The target is the multiple antibiotic resistance protein MarR from Bacillota.

Target sequence: MEFGSALRRITLEFMRQANRTFEQQGLTAPQAEALFFLMRRQCHGKPAIQRDIEEALKLSNPTVSGTLDRLEKKGLVERRPDPENRRVNQIVPTKMALAIHEEMHRSRDELEGQLLSCLTGDERETLDRLLKKILASISES

Starting binder sequence: SHMRRFLEASGVDPDNEDDVADLKKDARQYGPMGVMIVEEFLDLVAAAEAAEPGDEHDFEHVSILSKIPLRVLYQERQAQAAARQ

Predicted structure:
Amino acid sequence: MEFGSALRRITLEFMRQANRTFEQQGLTAPQAEALFFLMRRQCHGKPAIQRDIEEALKLSNPTVSGTLDRLEKKGLVERRPDPENRRVNQIVPTKMALAIHEEMHRSRDELEGQLLSCLTGDERETLDRLLKKILASISES
Amino acid sequence: SHMRRFLEASGVDPDNEDDVADLKKDARQYGPMGVMIVEEFLDLVAAAEAAEPGDEHDFEHVSILSKIPLRVLYQERQAQAAARQ
Repeated sequence: MEFGSALRRITLEFMRQANRTFEQQGLTAPQAEALFFLMRRQCHGKPAIQRDIEEALKLSNPTVSGTLDRLEKKGLVERRPDPENRRVNQIVPTKMALAIHEEMHRSRDELEGQLLSCLTGDERETLDRLLKKILASISES
Repeated sequence: SHMRRFLEASGVDPDNEDDVADLKKDARQYGPMGVMIVEEFLDLVAAAEAAEPGDEHDFEHVSILSKIPLRVLYQERQAQAAARQ
């Protein structure tokens, strides 16, 4: 098995399994992506309105509105009046959304551990060093 | 930073809005996890460039498997560009 083919195959399997964590939470792809955007805005202390989501996801107003309706029904977002512009609502993720986001980070770390479980600790350190060496070589070209 | 150099070697200028948008578009084809990985990596680049010395250790805690998908996306961008000829 050649290196490039193996790398691609490992990457695709990781992505496939990682996306299952969203599906297990009952989220469609647009719902998950919108939620991640809102969580990032909250981490940076930046309020978000629906237009921000439309621009970030490159989706139409009706599509984002429907996505937010479904997220709100699931208790993952709230619409609140913007104190500086009462004509728009801020879209705010809930504590439940935060908990899902943290669980997904934890699940991704666990998934990596499972994918590498066939390796000893020394082999994992060697693999990490070799991959970093390859990545550094690419950055210097 | 190492993170910026990695993106640039993958064909992405993190300061170019079109490059970042194209990377996210390509990443979206692998599901929301693909987009999440790209956005987290961009956040790490921004944090490393705004951070005090000593905070640069956070890049070393980034999962190797999270770095690899950007490489795959780079290879696909190269293949798509060649196919346009």

Nothing here is measured: every structure and every effect on binding is a computed prediction.

## Variant 1: R5E and M36Q

Introducing R5E and M36Q into the binder leaves its predicted affinity about unchanged. In the starting design, R5 in helix 1 rests on target S139, and M36 in helix 3 lies against target F36 and H105. The variant has no reliable pose, so its contacts cannot explain the tie. The starting design remains the template, the best design so far and the basis for the next variant.

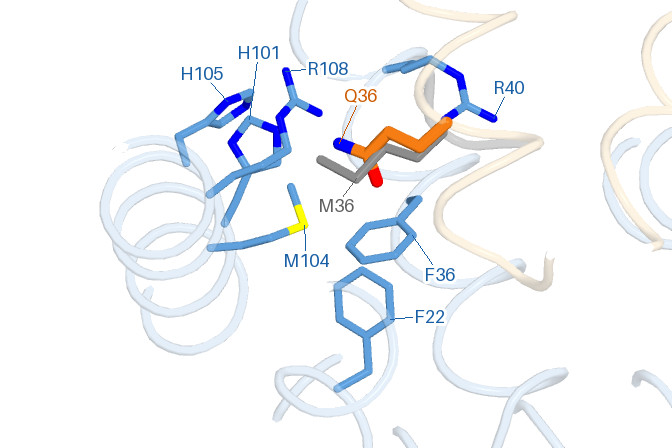
M36Q near target F36, H105 and R108, with the old side chain gray, the new one orange and target residues blue. The close-ups each come from a single predicted structure, whose polar contacts are dashed; the description keeps to bonds found in a majority of the models.

## Variant 2: G31K and L65K

In this binder, G31K with L65K reduces predicted binding. G31 is a loop residue grazing target N19, while L65 in helix 4 sits against target F14, E112 and L115. The variant cannot be placed with confidence. Charging a largely hydrophobic contact could be costly, as could replacing the glycine, and both substitutions are dropped.

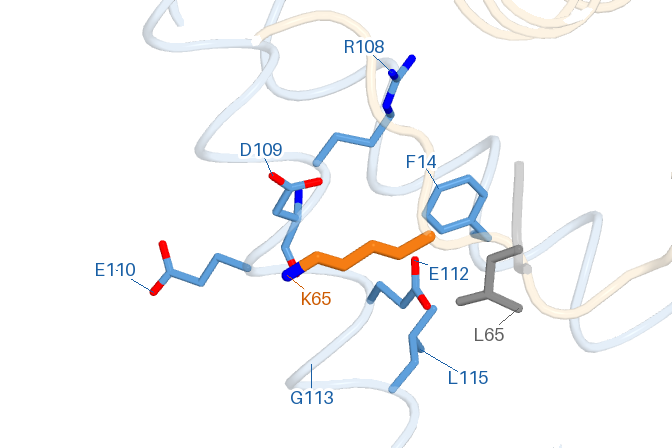
L65K near target F14, E112 and L115, with the variant overlaid on the template's pose.

## Variant 3: A9E and E76D

Computed for A9E with E76D: essentially unaltered binding. Binder A9 touches target I138, whereas E9 finds no stable partner. In helix 4, E76 forms a salt bridge with target R8, which the shorter D76 hardly reaches, although binder V72 now meets R8. Neither original contact appears essential, and the template stays.

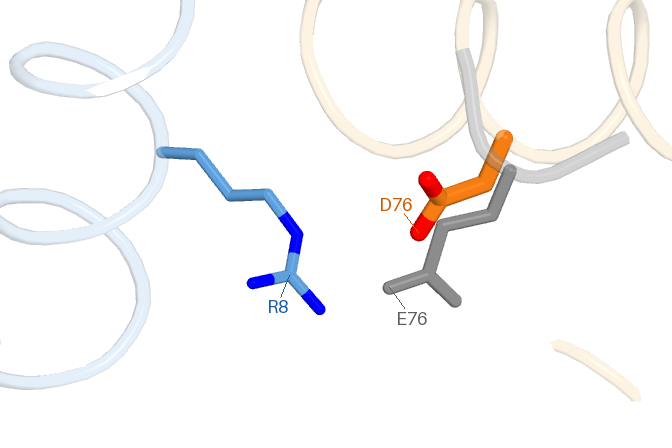
E76D beside target R8.

## Variant 4: E39D and D55P

Introducing E39D and D55P increases the binder's predicted affinity. E39 in helix 3 merely lies against target R40, while D39 adds a salt bridge, perhaps because the shorter side chain places its carboxylate better. Loop position 55 has no lasting target contact with either residue, though proline could stiffen the loop. Their contributions cannot be separated, and both enter the template.

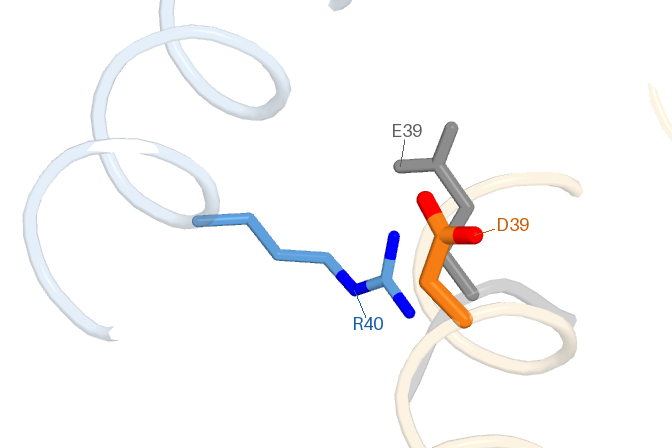
E39D beside target R40.

## Variant 5: F6V and D43Q

In this binder, F6V with D43Q makes little difference to modelled binding. F6 in helix 1 leans on target L135, which the smaller valine only brushes. Q43 in helix 3 gives up the salt bridge that D43 makes with target R40. New contacts elsewhere, including binder F59 against target K132, may offset these losses. The template is unchanged.

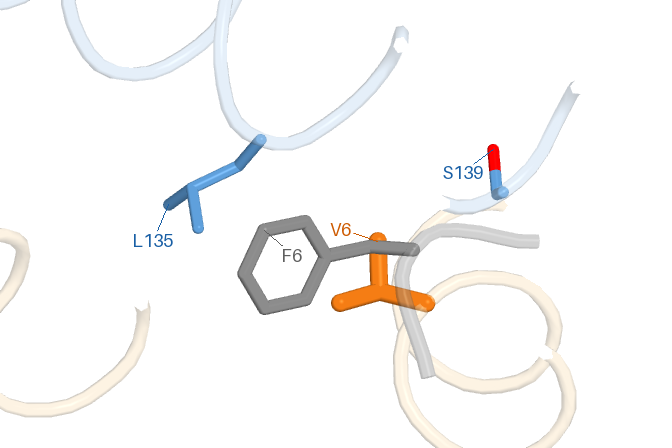
F6V near target L135 and S139.

## Variant 6: E60M and K67R

Computed for E60M with K67R: about the same binding. Loop residue E60 scarcely meets target K132, while M60 makes a backbone hydrogen bond with it. In helix 4, R67 loosens the contact K67 has with target L135. The gain and loss may cancel, and neither substitution is kept.

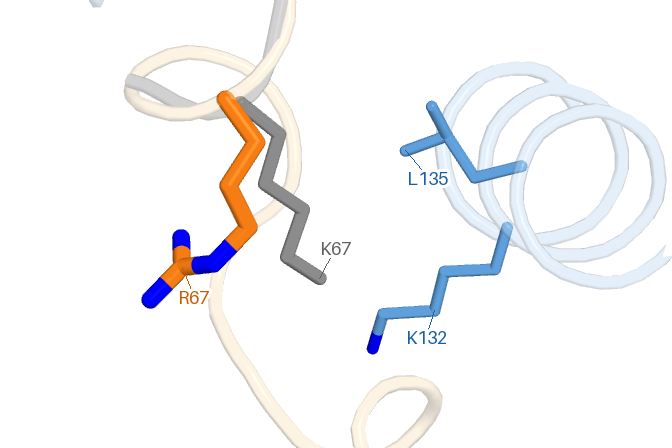
K67R near target K132 and L135.

## Variant 7: R5K and I64S

Introducing R5K and I64S leaves the expected affinity roughly where it is. K5 lets go of target S139, and the small, polar S64 loses the isoleucine's packing against target L131 and L135. Meanwhile, binder H2 reaches S139 and binder Y74 reaches target I138, which may compensate. The template stays.

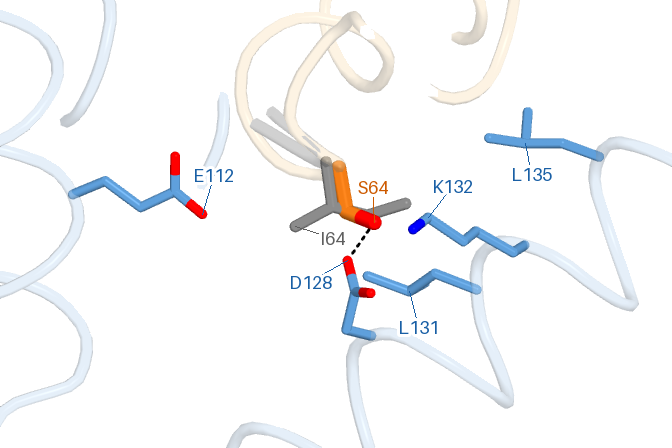
I64S near target L131 and L135.

## Variant 8: A9S

In this binder, A9S does not appreciably alter predicted binding. The alanine in helix 1 sits against target I138, and serine only skims I138 and S139. Together with the tolerated A9E in variant 3, this suggests that position 9 contributes little. The template keeps alanine.

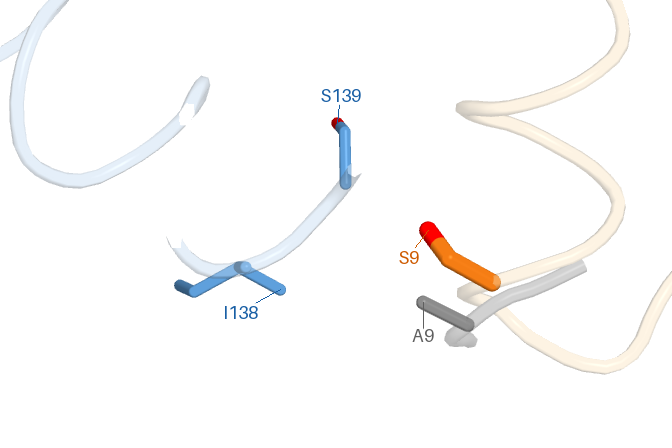
A9S near target I138 and S139.

## Variant 9: G31S

Computed for G31S: much weaker binding, with no dependable pose. G31 makes only glancing contact with target N19, but it lies in the turn between helices 2 and 3, flanked by interface residues Y30 and P32. The turn probably needs a backbone shape that favors glycine, or lacks room for a side chain. That could also account for variant 2. G31 stays.

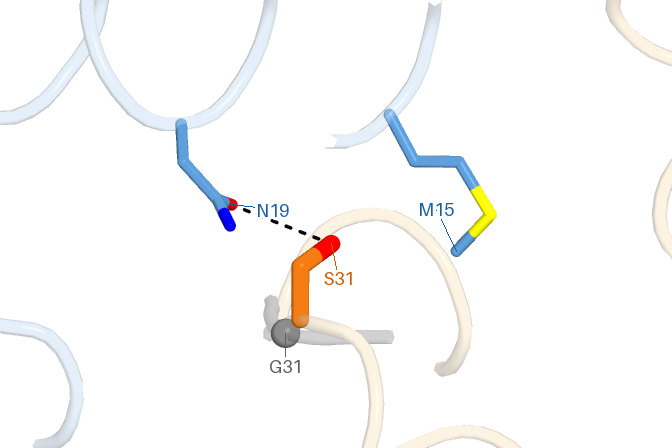
G31S near target M15 and N19.

## Variant 10: G31T and D43T

Introducing G31T and D43T decreases predicted affinity, and again the pose is uncertain. Threonine cannot reproduce the salt bridge from D43 to target R40, but variant 5 tolerates losing that bridge. Position 31 is the likelier cause, since lysine, serine and threonine there all accompany weaker modelled binding. Both substitutions are discarded.

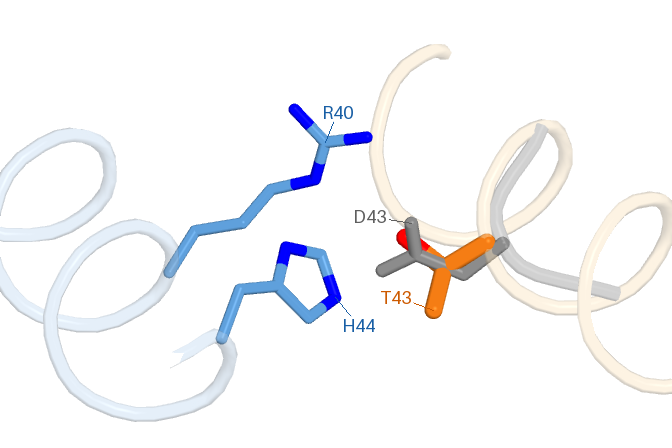
D43T near target R40 and H44, with the variant overlaid on the template's pose.

## Variant 11: R71S

In this binder, R71S greatly boosts predicted binding. R71 in helix 4 lies against target I138, while S71 only lightly touches target L7 and L135. Elsewhere, binder Y30 gains contact with target T11 and M15, and binder F59 with target K132. Serine itself offers little, so the benefit probably comes from removing a long, charged side chain from a hydrophobic patch and letting the binder settle. This becomes the template.

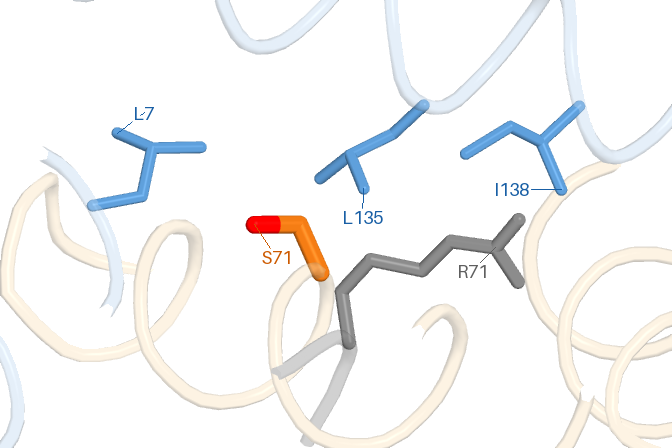
R71S near target L7, L135 and I138.

## Variant 12: S66R

Computed for S66R: weaker binding. S66 in helix 4 hydrogen bonds to target R108. Arginine removes that bond and puts a positive charge beside another positive charge, so repulsion is a likely cause. The template retains serine.

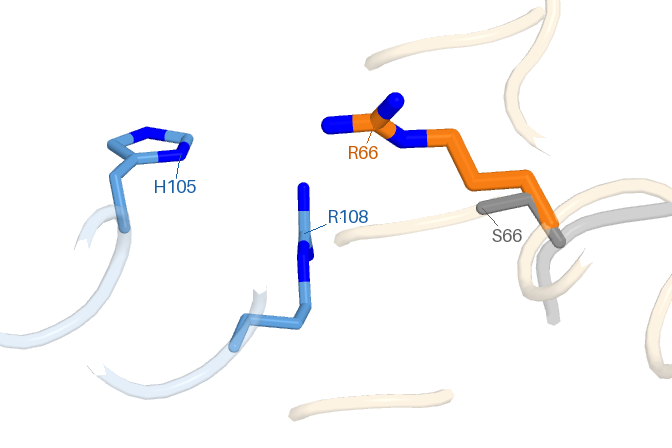
S66R near target H105 and R108.

## Variant 13: E40Q and F59M

Introducing E40Q and F59M sharply decreases predicted affinity. In helix 3, the salt bridge from E40 to target R108 becomes a neutral hydrogen bond. In the loop, M59 touches the same target residues as F59, K132 and L135. Binder M33 also loses target M15, and binder V35 loses target E33. The missing charge is a plausible cause, but the loss of the aromatic ring may matter too. Neither is kept.

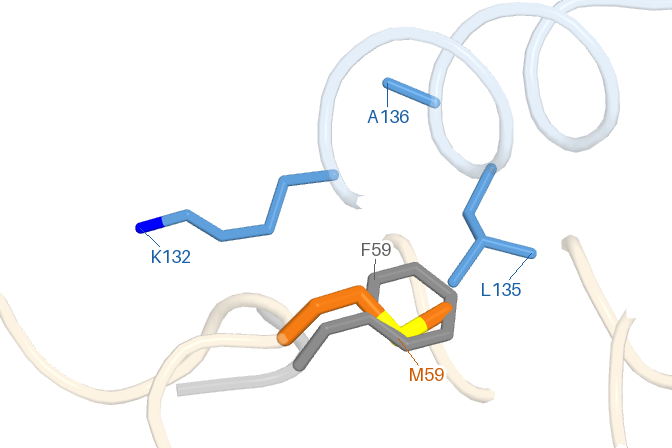
F59M near target K132, L135 and A136.

## Variant 14: F6Y

In this binder, F6Y strongly reduces modelled binding. Both rings lie against target L135 and I138, so the local contacts do not explain the drop. Farther away, binder M33 loses target F22, V35 loses target E33, and S66 loses its bond to target R108. The added hydroxyl may suit this nonpolar site poorly and shift the binder, which would fit the tolerance of valine in variant 5. F6 stays.

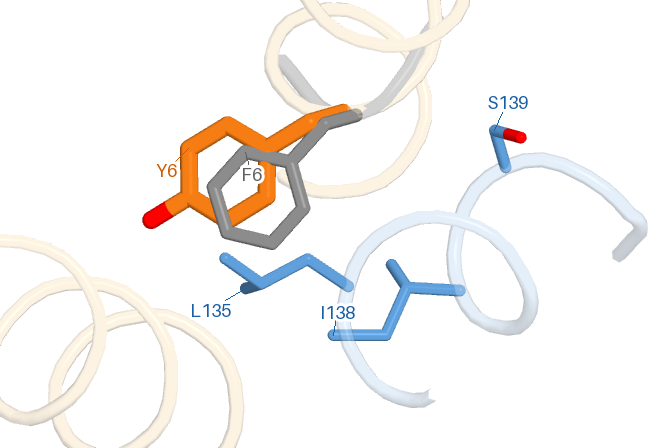
F6Y near target L135, I138 and S139.

## Variant 15: Y30M

Computed for Y30M: weaker binding. At the end of helix 2, Y30 spreads across target T11, L12 and M15. Methionine preserves the backbone hydrogen bond to target N19, but its side chain reaches only M15. The broad ring apparently covers this helix face better, and it remains in the template.

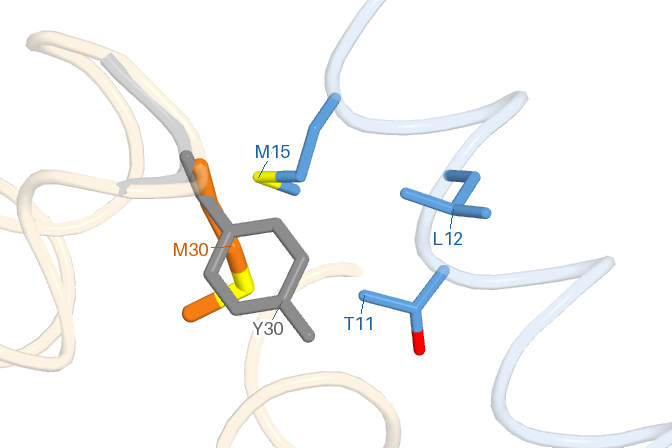
Y30M near target T11, L12 and M15.

## Variant 16: D39K and I68Y

Introducing D39K and I68Y greatly lowers the expected affinity and leaves no trustworthy pose. D39K puts a positive charge where aspartate pairs with target R40. I68Y puts a larger, more polar residue where helix 4 nestles among target L7, I10 and L131. Repulsion, crowding or both could be responsible, and the template stands.

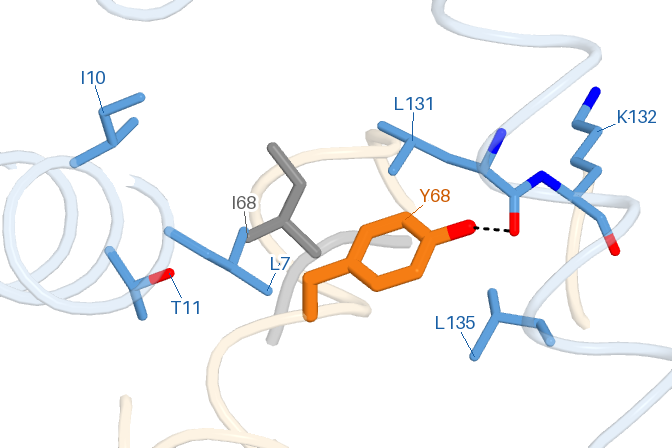
I68Y near target L7, I10 and L131.

## Variant 17: R28K and K67R

In this binder, R28K with K67R markedly reduces predicted binding. K28 in helix 2 keeps the salt bridge to target E33, but loses the arginine's packing there and its hydrogen bond to the backbone of target A56. R67 keeps the lysine's bridge to target D128 and adds a hydrogen bond, but brings its charge near target K132. The tolerance of K67R in variant 6 points toward R28K, though that template differs. Both are dropped.

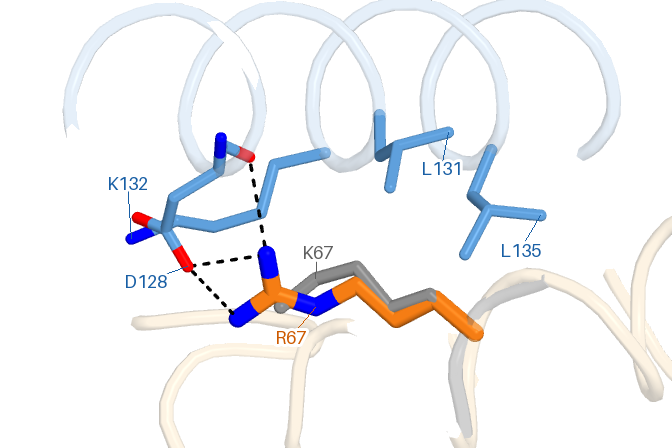
K67R near target D128, L131, K132 and L135.

## Variant 18: P69F and S71L

Computed for P69F with S71L: tighter binding. F69 lies on target T11 and M15 as proline does, but offers a larger surface. L71 turns the serine's faint contacts into packing against target L7, I134 and L135, plausibly filling the hydrophobic patch without arginine's charge. The gain comes despite losing the bond from binder S66 to target R108, and cannot be assigned to either substitution alone. Both are kept.

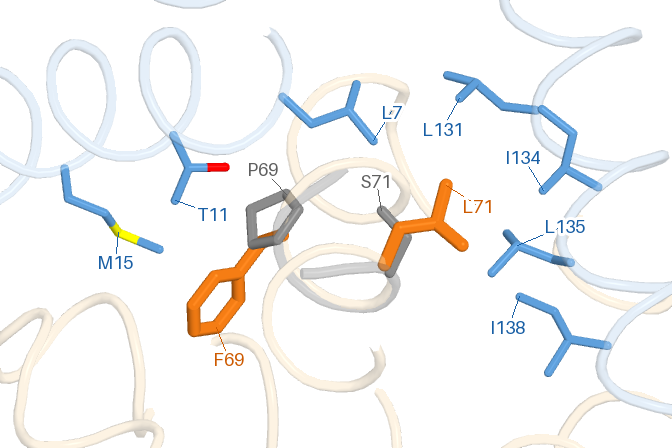
P69F and S71L near target L7, T11, M15, I134 and L135.

## What MarR wants from a binder

Variant 18 is the best design overall. It carries E39D, D55P, P69F and R71L relative to the start, and is predicted to bind far more tightly, with a confidently modelled interface.

Final binder sequence: SHMRRFLEASGVDPDNEDDVADLKKDARQYGPMGVMIVDEFLDLVAAAEAAEPGPEHDFEHVSILSKIFLLVLYQERQAQAAARQ

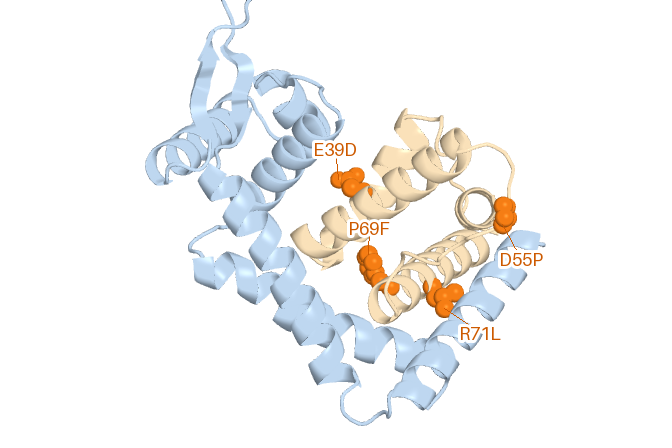
The final complex, with the target pale blue, the binder pale orange and side chains that differ from the start as orange spheres.

The predictions favor hydrophobic side chains against the target's two terminal helices. Binder L65, I68, F69 and L71 cover target L7, T11, F14, M15, L131, I134 and L135, with F6 and F59 also meeting L135. Position 71 does better with serine or leucine than with arginine.

Around the turn between helices 2 and 3, the predictions favor a broad ring at binder position 30 and glycine at 31. The neighboring P32 and M33 add nonpolar contacts, although no variant tests them.

Matching charges complete the modelled interface: binder D39 and D43 face target R40, E40 faces R108, R28 faces E33, and K67 faces D128. The evidence for these comes from paired substitutions, so their individual weights are uncertain. Positions 5, 9, 43 and 76 appear forgiving in the templates tested.

The predictions argue against any of the tested side chains at position 31, tyrosine at 6, and arginine at 66 beside target R108. Less certainly, they also disfavor lysine at 28, 39 or 65, glutamine at 40, and tyrosine at 68.